The starting design is a 119-residue nanobody modelled against the gastric inhibitory polypeptide receptor, with all three of its binding loops (CDR1, CDR2 and CDR3) and part of its framework touching the target.

Target sequence: MGSSHHHHHHSDYKDDDDKHMETGSKGQTAGELYQRWERYRRECQETLAAAEPPSGLACNGSFDMYVCWDYAAPNATARASCPWYLPWHHHVAAGFVLRQCGSDGQWGLWRDHTQCENPEKNEAFLDQRLILERLQ

Starting binder: QVKLQESGGGLVQPGESLTLSCAVSVRDFSNVAVGWYRQAPGKQREMVASIGGGGSTDYLDSVKGRFTVSRDNTKNTVKLQMNSLKPEDTAIYYCNAPVFTEGGFEDYWGQGTQVTVSS

In silico complex, binder last:
């Protein structure tokens, strides 16, 4: 895969107009989300194809339809940054998806993406903000 | 409500072909990506092929050139054409759709369809 099609979609954030934050509520916005997802998937596959596999036991790098996993050390919790294609990524940029890599070099049964969920979907959080604003 | 249903599995001999179909009940199907996975006994589930809303495809290296994924947005279906089947292709095949809501990511899976390649 010595393709000259190096996708610079990591830099597409400077062309991204997510400053409006309303893009995910419209049909056009859903299409843009899946286009970013497709770019993320391609970059993941290119990165993994270029990576040198570990010489020892490891969990294999892979794209799990949500996030890109590098080769991971066995008997450890692996971390992957919250995927940049999420419309709310700026709220969760420091967060991680967690997954267990077993001592046998096989991925565990669970994947924890709670750090990457949209923090504004919590109605209790939104209610508190509205209550505080009204008391002022 | 999102639902996925696979069909088209069966028993075939090496070198034969099968077509799997995934019927997808989802709002705005034309934007939703669909992945085909397979799981052989005692092995981890692996992605075999995927197709994005715009028709962009990707394949596992070992099936590239033999398998073709396609979609029909008028019928809300995704198909996996499997040619030159080998015994190592024997597995339960699942379709999967990542669906993103305002609150987050949801994975939806079909119940699977068995493909068996044996002489």
């Amino acid at each position: 895969m010595g393709s000259s099609h190096h996708h610079h979609h990591h830099s597409d954030y400077k062309d991204d107009d997510d400053k409006h934050m309303e893009t995910g509520s419209k049909g056009q916005t859903a299409g843009e989300l899946y286009q970013r997802w497709e770019r993320y998937r391609r970059e993941c596959q290119e990165t993994l194809a270029a990576a040198e596999p570990p010489s020892g036991l490891a969990c294999n790098g892979s794209f799990d339809m949500y996030v890109c996993w590098d080769y991971a050390a066995p008997n450890a919790t692996a971390r992957a940054s919250c995927p940049w294609y999420l419309p709310w990524h700026h709220h969760v940029a420091a967060g991680f998806v967690l997954r267990q890599c077993g001592s046998d070099g096989q991925w565990g049964l669970w994947r924890d993406h709670t750090q990457c969920e949209n923090p504004e979907k919590n109605e209790a959080f939104l209610d508190q903000r509205l209550i505080l604003e009204r008391l002022q | 409500q999102v639902k996925l249903q696979e069909s088209g599995g069966g028993l075939v001999q090496p070198g034969e072909s099968l077509t799997l179909s995934c019927a997808v009940s989802v709002r705005d199907f034309s934007n939703v990506a669909v992945g085909w996975y397979r799981q052989a006994p005692g092995k981890q589930r692996e992605m075999v092929a995927s197709i994005g809303g715009g028709g962009s495809t990707d394949y596992l290296d070992s099936v590239k050139g033999r398998f073709t994924v396609s979609r029909d947005n008028t019928k809300n279906t995704v198909k996996l054409q499997m040619n030159s089947l080998k015994p190592e292709d024997t597995a339960i095949y699942y379709c999967n759709a990542p669906v993103f809501t305002e609150g987050g990511f949801e994975d939806y899976w079909g119940q699977g369809t068995q493909v068996t390649v044996s002489s």

Numbering runs sequentially along each chain, without an antibody scheme. The binder's Phe100 sits among target Leu33, Tyr34, Trp37, Tyr66, Tyr85 and Leu86, a largely aromatic patch. CDR1 lies against target Gly31, Tyr34 and Trp37, while CDR2 hydrogen-bonds to target Glu38, Arg41 and Gln45. Every structure and outcome here is computed, and none is measured.

Each mutant alters the incumbent, meaning the best binder so far, and is compared with it.

## Mutant 1: Gly53 and Asp58

Might phenylalanine in place of Gly53, with asparagine in place of Asp58, make this a weaker binder?

Prediction: Yes, a weaker binder. In the incumbent, the Gly53 backbone hydrogen-bonds to target Glu38, and Asp58 to target Gln45. The mutant cannot be placed reliably, so its contacts offer no explanation, and neither change can be singled out.

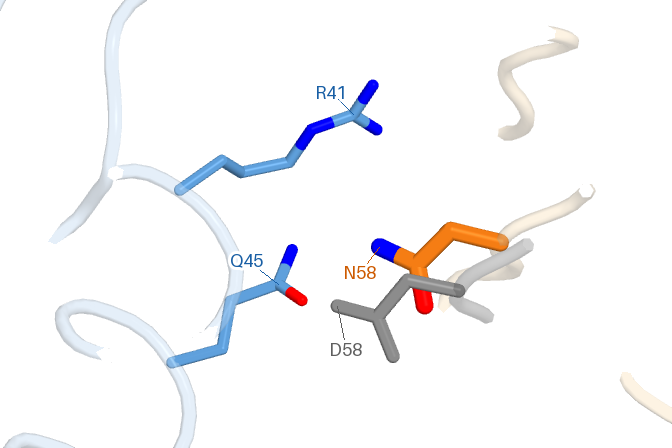
Asparagine in place of Asp58 near target Arg41 and Gln45, with the old side chain gray, the new one orange and target residues blue. Throughout, dashed lines are the polar contacts of just the one model drawn; some don't hold up in repeat predictions, and the text doesn't count them.

## Mutant 2: Ser56

Weaker or stronger: the binder with alanine in place of Ser56?

Prediction: Neither. Both side chains only graze target Glu38 and Arg41, so the serine hydroxyl seems dispensable. The binder's Phe100 loses its backbone hydrogen bond to target Tyr34 at no evident cost. The starting design remains the incumbent.

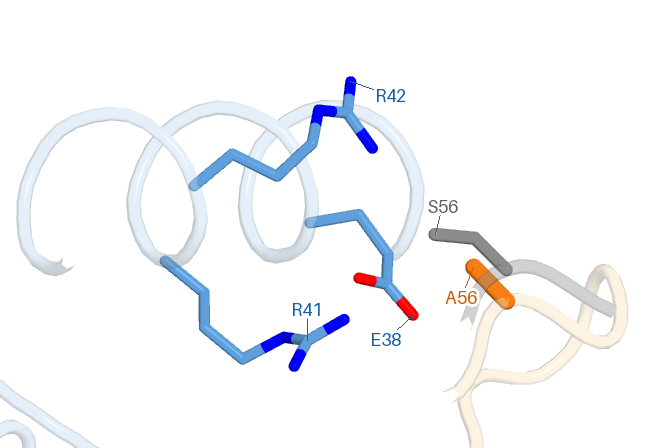
Alanine in place of Ser56, near target Glu38, Arg41 and Arg42.

## Mutant 3: Ala33 and Phe105

With phenylalanine in place of Ala33 and proline in place of Phe105, would the binder lose its grip?

Prediction: No, its grip would tighten. Ala33 touches only target Trp37, whereas Phe33 also reaches Arg41 and Met65. Pro105 keeps target Tyr66 and adds Tyr85. The binder shifts, giving up hydrogen bonds to target Trp107 and Gln45, and its Phe100 leaves target Tyr66. The new aromatic ring may fill a gap while proline stiffens CDR3, though their shares cannot be separated. Both changes carry forward.

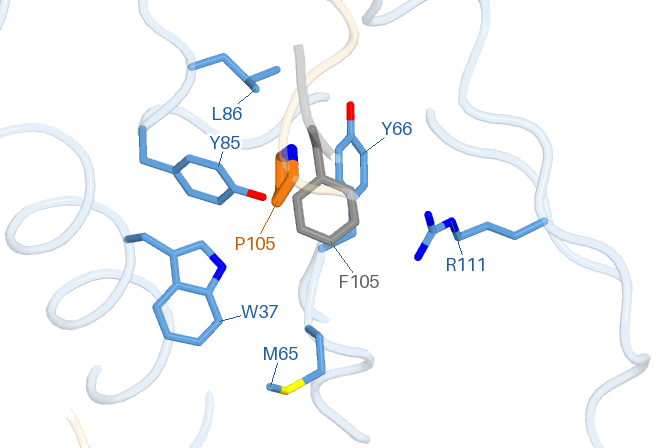
Proline in place of Phe105, near target Trp37, Tyr66 and Tyr85.

## Mutant 4: Phe33

So if I put tyrosine in place of Phe33, does binding go down?

Prediction: Yes, it drops. The ring stays on target Trp37 but trades Arg41 and Met65 for Glu38 as the binder moves. Accommodating the added hydroxyl may require a less favorable seating.

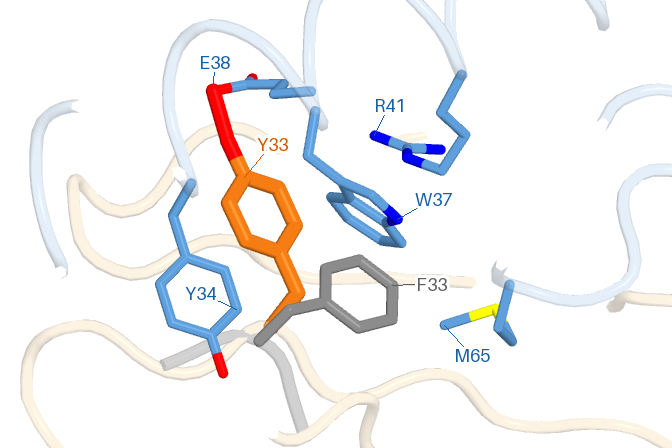
Tyrosine in place of Phe33, near target Trp37, Glu38, Arg41 and Met65.

## Mutant 5: Ser50 and Val99

Can leucine in place of Ser50, with arginine in place of Val99, be regarded as beneficial?

Prediction: No, the pair is highly detrimental. In the incumbent, Ser50 brushes target Arg41 and Val99 rests against target Glu133. No dependable pose emerges for the mutant. Both replacements are larger, so crowding is a possible cause.

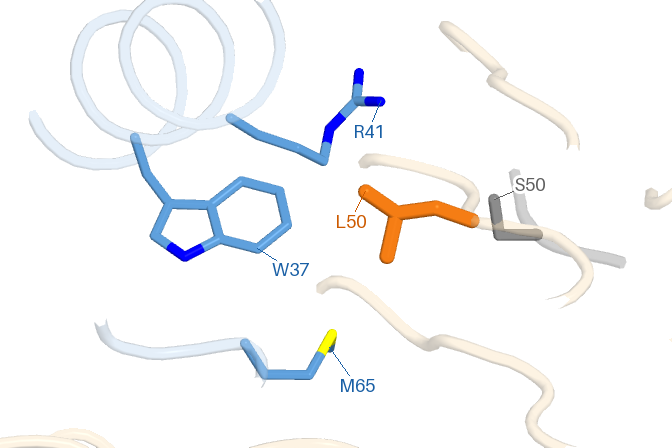
Leucine in place of Ser50, near target Trp37, Arg41 and Met65.

## Mutant 6: Pro105

Could you tell me whether tyrosine in place of Pro105 weakens the binder?

Prediction: Yes, it is weaker. Proline contacts target Tyr66 and Tyr85, but tyrosine keeps only Tyr66, just like the original phenylalanine. This spot appears to suit proline's compact ring better than a projecting aromatic one.

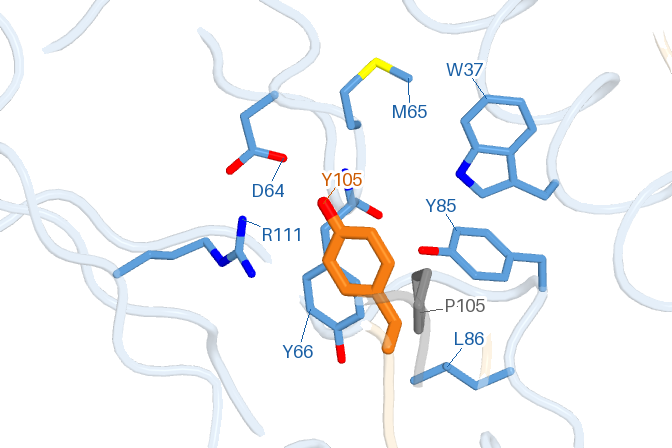
Tyrosine in place of Pro105, near target Tyr66 and Tyr85.

## Mutant 7: Phe100

Is the binder weaker or stronger with glutamine in place of Phe100?

Prediction: Much weaker. Phe100 nestles among target Leu33, Tyr34, Trp37, Tyr85 and Leu132, with a backbone hydrogen bond to Tyr34. With glutamine, the binder finds no convincing placement. A flexible polar amide is probably a poor substitute for a ring in this hydrophobic pocket.

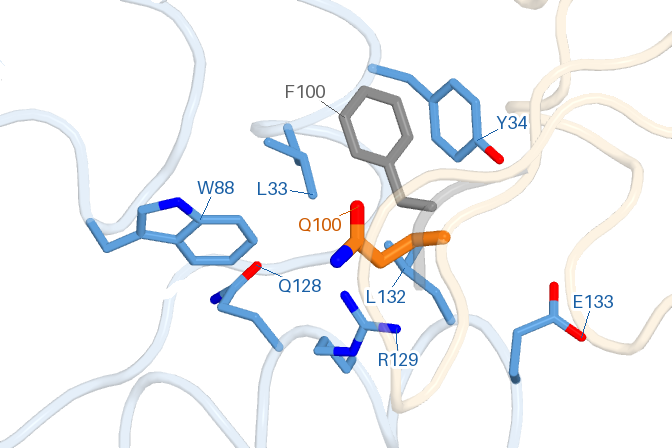
Glutamine in place of Phe100, laid onto the incumbent's pose near target Leu33, Tyr34 and Leu132.

## Mutant 8: Arg27 and Gly52

Would tyrosine in place of Arg27, with phenylalanine in place of Gly52, loosen the binder's grip?

Prediction: Yes, it would loosen. Position 27 keeps target Glu133 and adds Gln136. Phe52 lies against target Trp37, Glu38 and Arg41, where glycine only skims Glu38. These added contacts leave the decline unexplained.

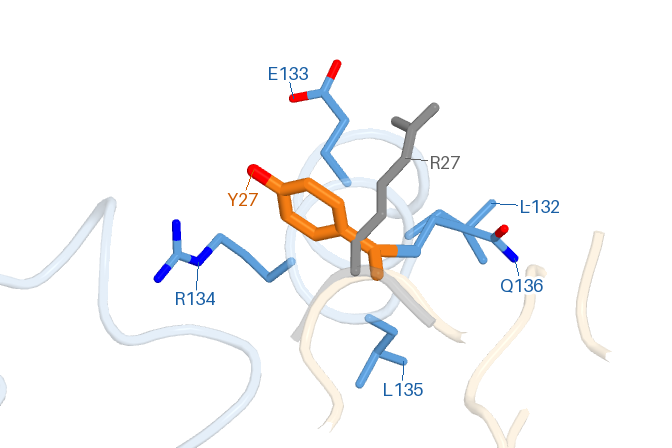
Tyrosine in place of Arg27, near target Glu133 and Gln136.

## Mutant 9: Phe33 and Thr101

If I introduce tyrosine in place of Phe33 and aspartate in place of Thr101, does binding fall?

Prediction: Yes, it falls. In a shifted pose, Tyr33 trades target Met65 for Glu38 and hydrogen-bonds to Arg41. Position 101 stays peripheral, lightly touching target Trp88 either way. The result echoes tyrosine alone, despite the new hydrogen bond.

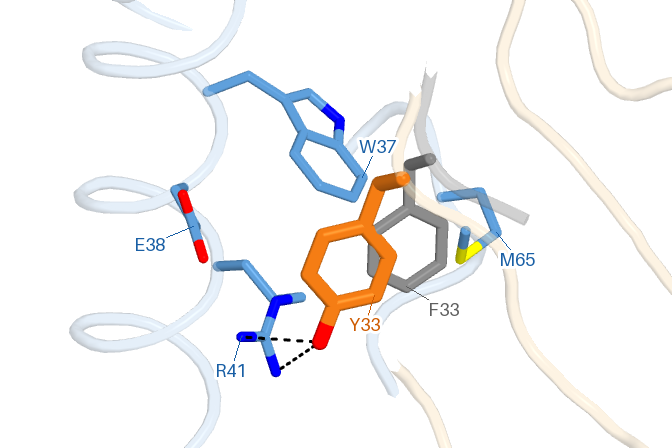
Tyrosine in place of Phe33, beside target Trp37, Glu38 and Arg41.

## Mutant 10: Phe33

Does leucine in place of Phe33 benefit engagement of the target?

Prediction: No, it is severely detrimental. Phenylalanine spans target Trp37, Arg41 and Met65, whereas the leucine mutant has no trustworthy pose. Hydrophobicity alone seems insufficient, and a branched side chain may fit poorly where a flat ring lies well.

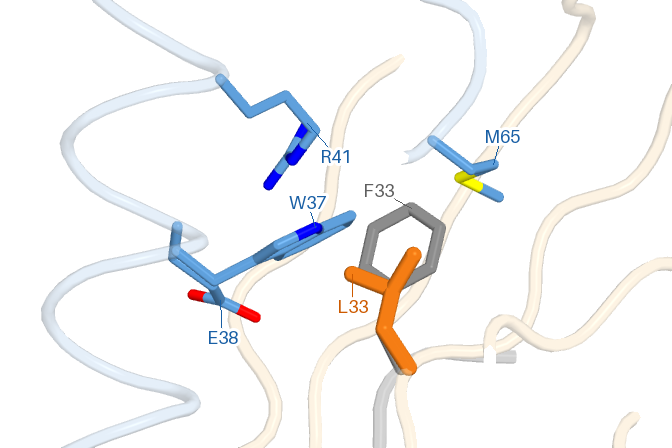
Leucine in place of Phe33, near target Trp37, Arg41 and Met65.

## Mutant 11: Asn31

I wonder, does tyrosine in place of Asn31 make a weaker binder?

Prediction: Not weaker; stronger, in fact. Tyrosine retains target Gly31 and Tyr34 and extends to Ala30, while the binder's Thr101 gains target Leu135. The small residues on this stretch of target helix plausibly leave room for a broad ring. Tyr31 joins the incumbent.

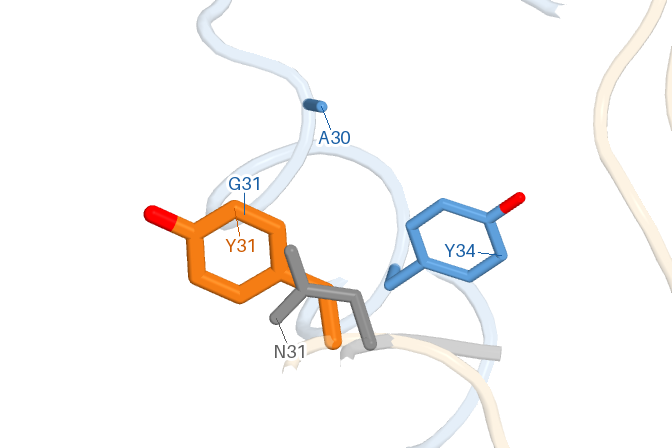
Tyrosine in place of Asn31, near target Ala30, Gly31 and Tyr34.

## Mutant 12: Phe33 and Tyr108

Weaker or stronger: tyrosine in place of Phe33, together with tryptophan in place of Tyr108?

Prediction: Far weaker. Tyr33 keeps the ring's contacts, adds target Met65 and hydrogen-bonds to target Arg41, but position 108 loses its faint touch on target Leu135. The binder shifts, parting its Arg27 from target Ile131 and its Thr101 from target Leu135. Tyr33 again accompanies a decline, though Trp108 may contribute.

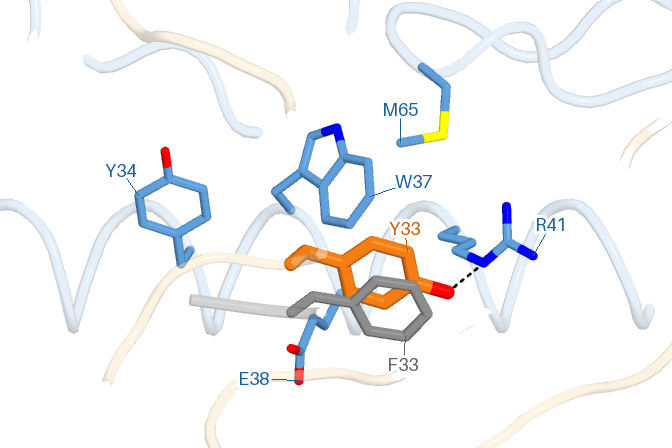
Tyrosine in place of Phe33, among target Tyr34, Trp37, Arg41 and Met65.

## Mutant 13: Val26 and Tyr31

If made with threonine in place of Val26 and phenylalanine in place of Tyr31, would the binder lose grip?

Prediction: Yes, its grip would loosen greatly. Phe31 keeps tyrosine's partners, while position 26 moves from grazing target Glu133 to grazing Arg134 through Gln136. The pose shifts, contacts near the target's end rearrange, and the backbone hydrogen bond to target Tyr34 passes from the binder's Phe100 to Pro98. Either the missing hydroxyl or the threonine could be responsible.

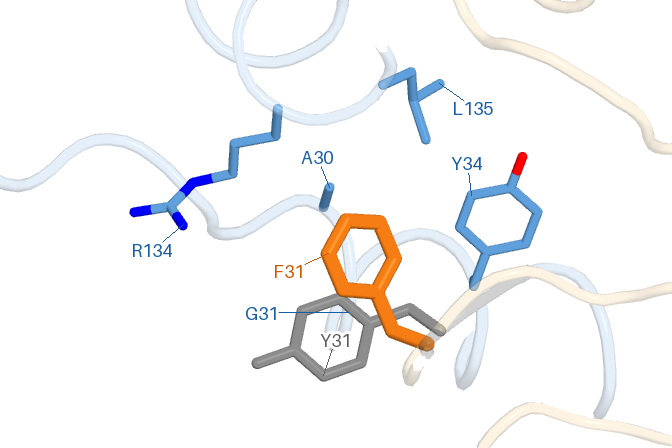
Phenylalanine in place of Tyr31, near target Ala30, Gly31 and Tyr34.

## Mutant 14: Gly53 and Tyr108

So with asparagine in place of Gly53 and isoleucine in place of Tyr108, does binding go down?

Prediction: Yes, it drops. Position 53 keeps its backbone hydrogen bond to target Glu38, and Ile108 meets target Leu135 more fully. The bond to target Tyr34 again moves from the binder's Phe100 to Pro98. The contacts give no clear cause.

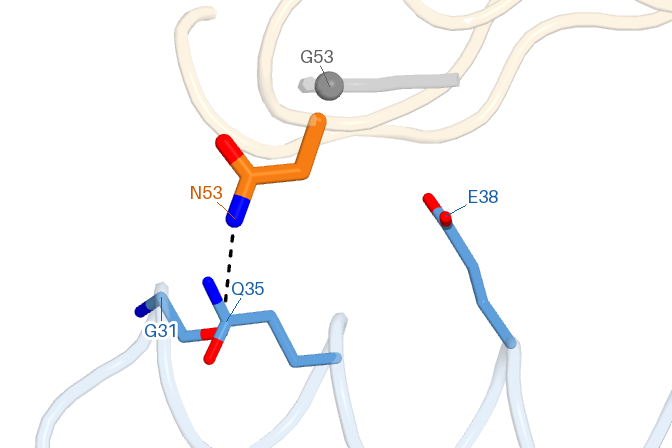
Asparagine in place of Gly53, near target Gln35 and Glu38.

## Mutant 15: Gly103 and Asp107

Can phenylalanine in place of Gly103, with leucine in place of Asp107, be considered beneficial?

Prediction: Yes, it is beneficial. Gly103 hardly reaches target Tyr66 and Trp88, whereas Phe103 settles against target Phe125. Leu107 keeps aspartate's partner, target Met65, and probably suits that nonpolar side chain better. As the binder shifts, its Glu102 forms a salt bridge with target Lys121, and contacts with target Ile131 and Leu135 lapse. Both changes carry forward, with credit going to the pair.

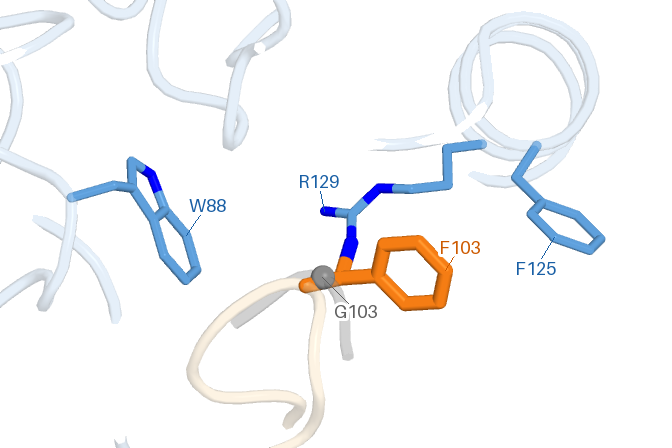
Phenylalanine in place of Gly103 near target Trp88 and Phe125, with the old binder laid onto the new pose.

## Mutant 16: Gly52 and Glu106

Might serine in place of Gly52, with aspartate in place of Glu106, weaken the binder?

Prediction: Yes, by a large margin. Position 52 still just skims target Glu38, and neither acid at 106 has a lasting target contact. Yet the pose shifts, separating the binder's Val32, Ser50 and Pro105 from target Tyr34, Arg41 and Trp37, respectively. An indirect effect on loop shape is plausible.

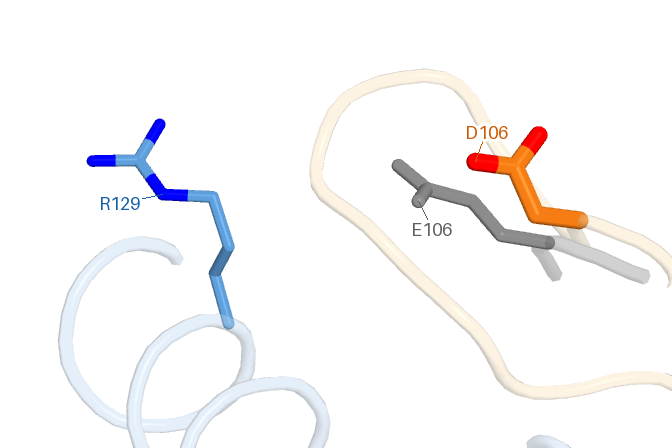
Aspartate in place of Glu106, shown with target Arg129.

## Mutant 17: Asp28 and Val32

Weaker or stronger: asparagine in place of Asp28, plus isoleucine in place of Val32?

Prediction: Neither. Position 28 still brushes target Ala30, and position 32 still leans on target Tyr34, as might be expected of such conservative changes. The pose moves and the salt bridge to target Lys121 disappears, with little net effect. The incumbent stays.

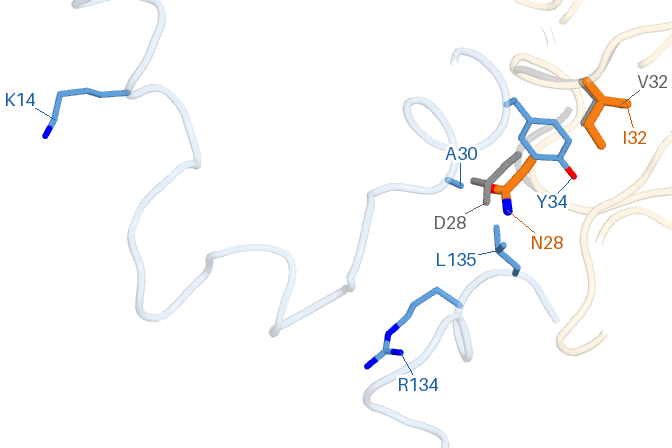
Asparagine in place of Asp28 and isoleucine in place of Val32, near target Ala30 and Tyr34.

## What the predictions favor

The best design is mutant 15, predicted to bind far better than the start. It carries Tyr31, Phe33, Phe103, Pro105 and Leu107.

Final binder: QVKLQESGGGLVQPGESLTLSCAVSVRDFSYVFVGWYRQAPGKQREMVASIGGGGSTDYLDSVKGRFTVSRDNTKNTVKLQMNSLKPEDTAIYYCNAPVFTEFGPELYWGQGTQVTVSS

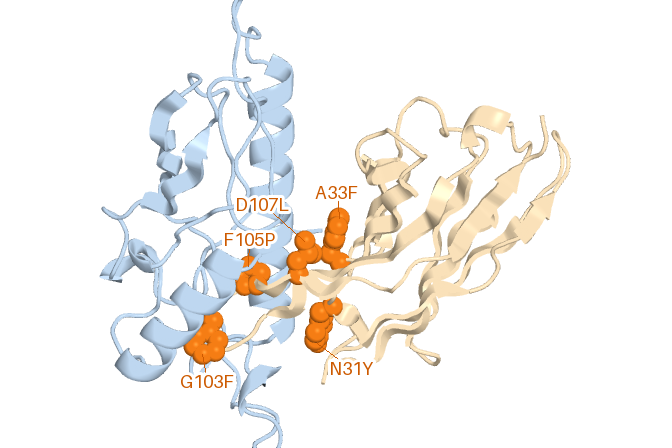
The whole final complex, with the target pale blue, the binder pale orange and side chains that differ from the start as orange spheres.

The predictions favor an aromatic core on the binder: Phe100 in the pocket around target Tyr34 and Trp37, Phe33 across target Trp37, Arg41 and Met65, and Tyr31 over target Ala30 and Gly31. They prefer compact proline at 105, against target Tyr66 and Tyr85, and the hydrophobic pair Phe103 and Leu107, against target Phe125 and Met65. Polar contacts border this core, with Ser50 and Asp58 meeting target Arg41, Asp58 also meeting target Arg42, and the Gly53 backbone meeting target Glu38. The salt bridge from the binder's Glu102 appears less important.

The binder changes they disfavor most clearly are glutamine at 100, leucine or tyrosine at 33, and tyrosine at 105. Glycines 52 and 53 also look worth keeping, although their replacements appear only in paired changes. Extra contacts alone do not ensure a predicted gain, and this target seems to reward nonpolar surfaces shaped to fit each site.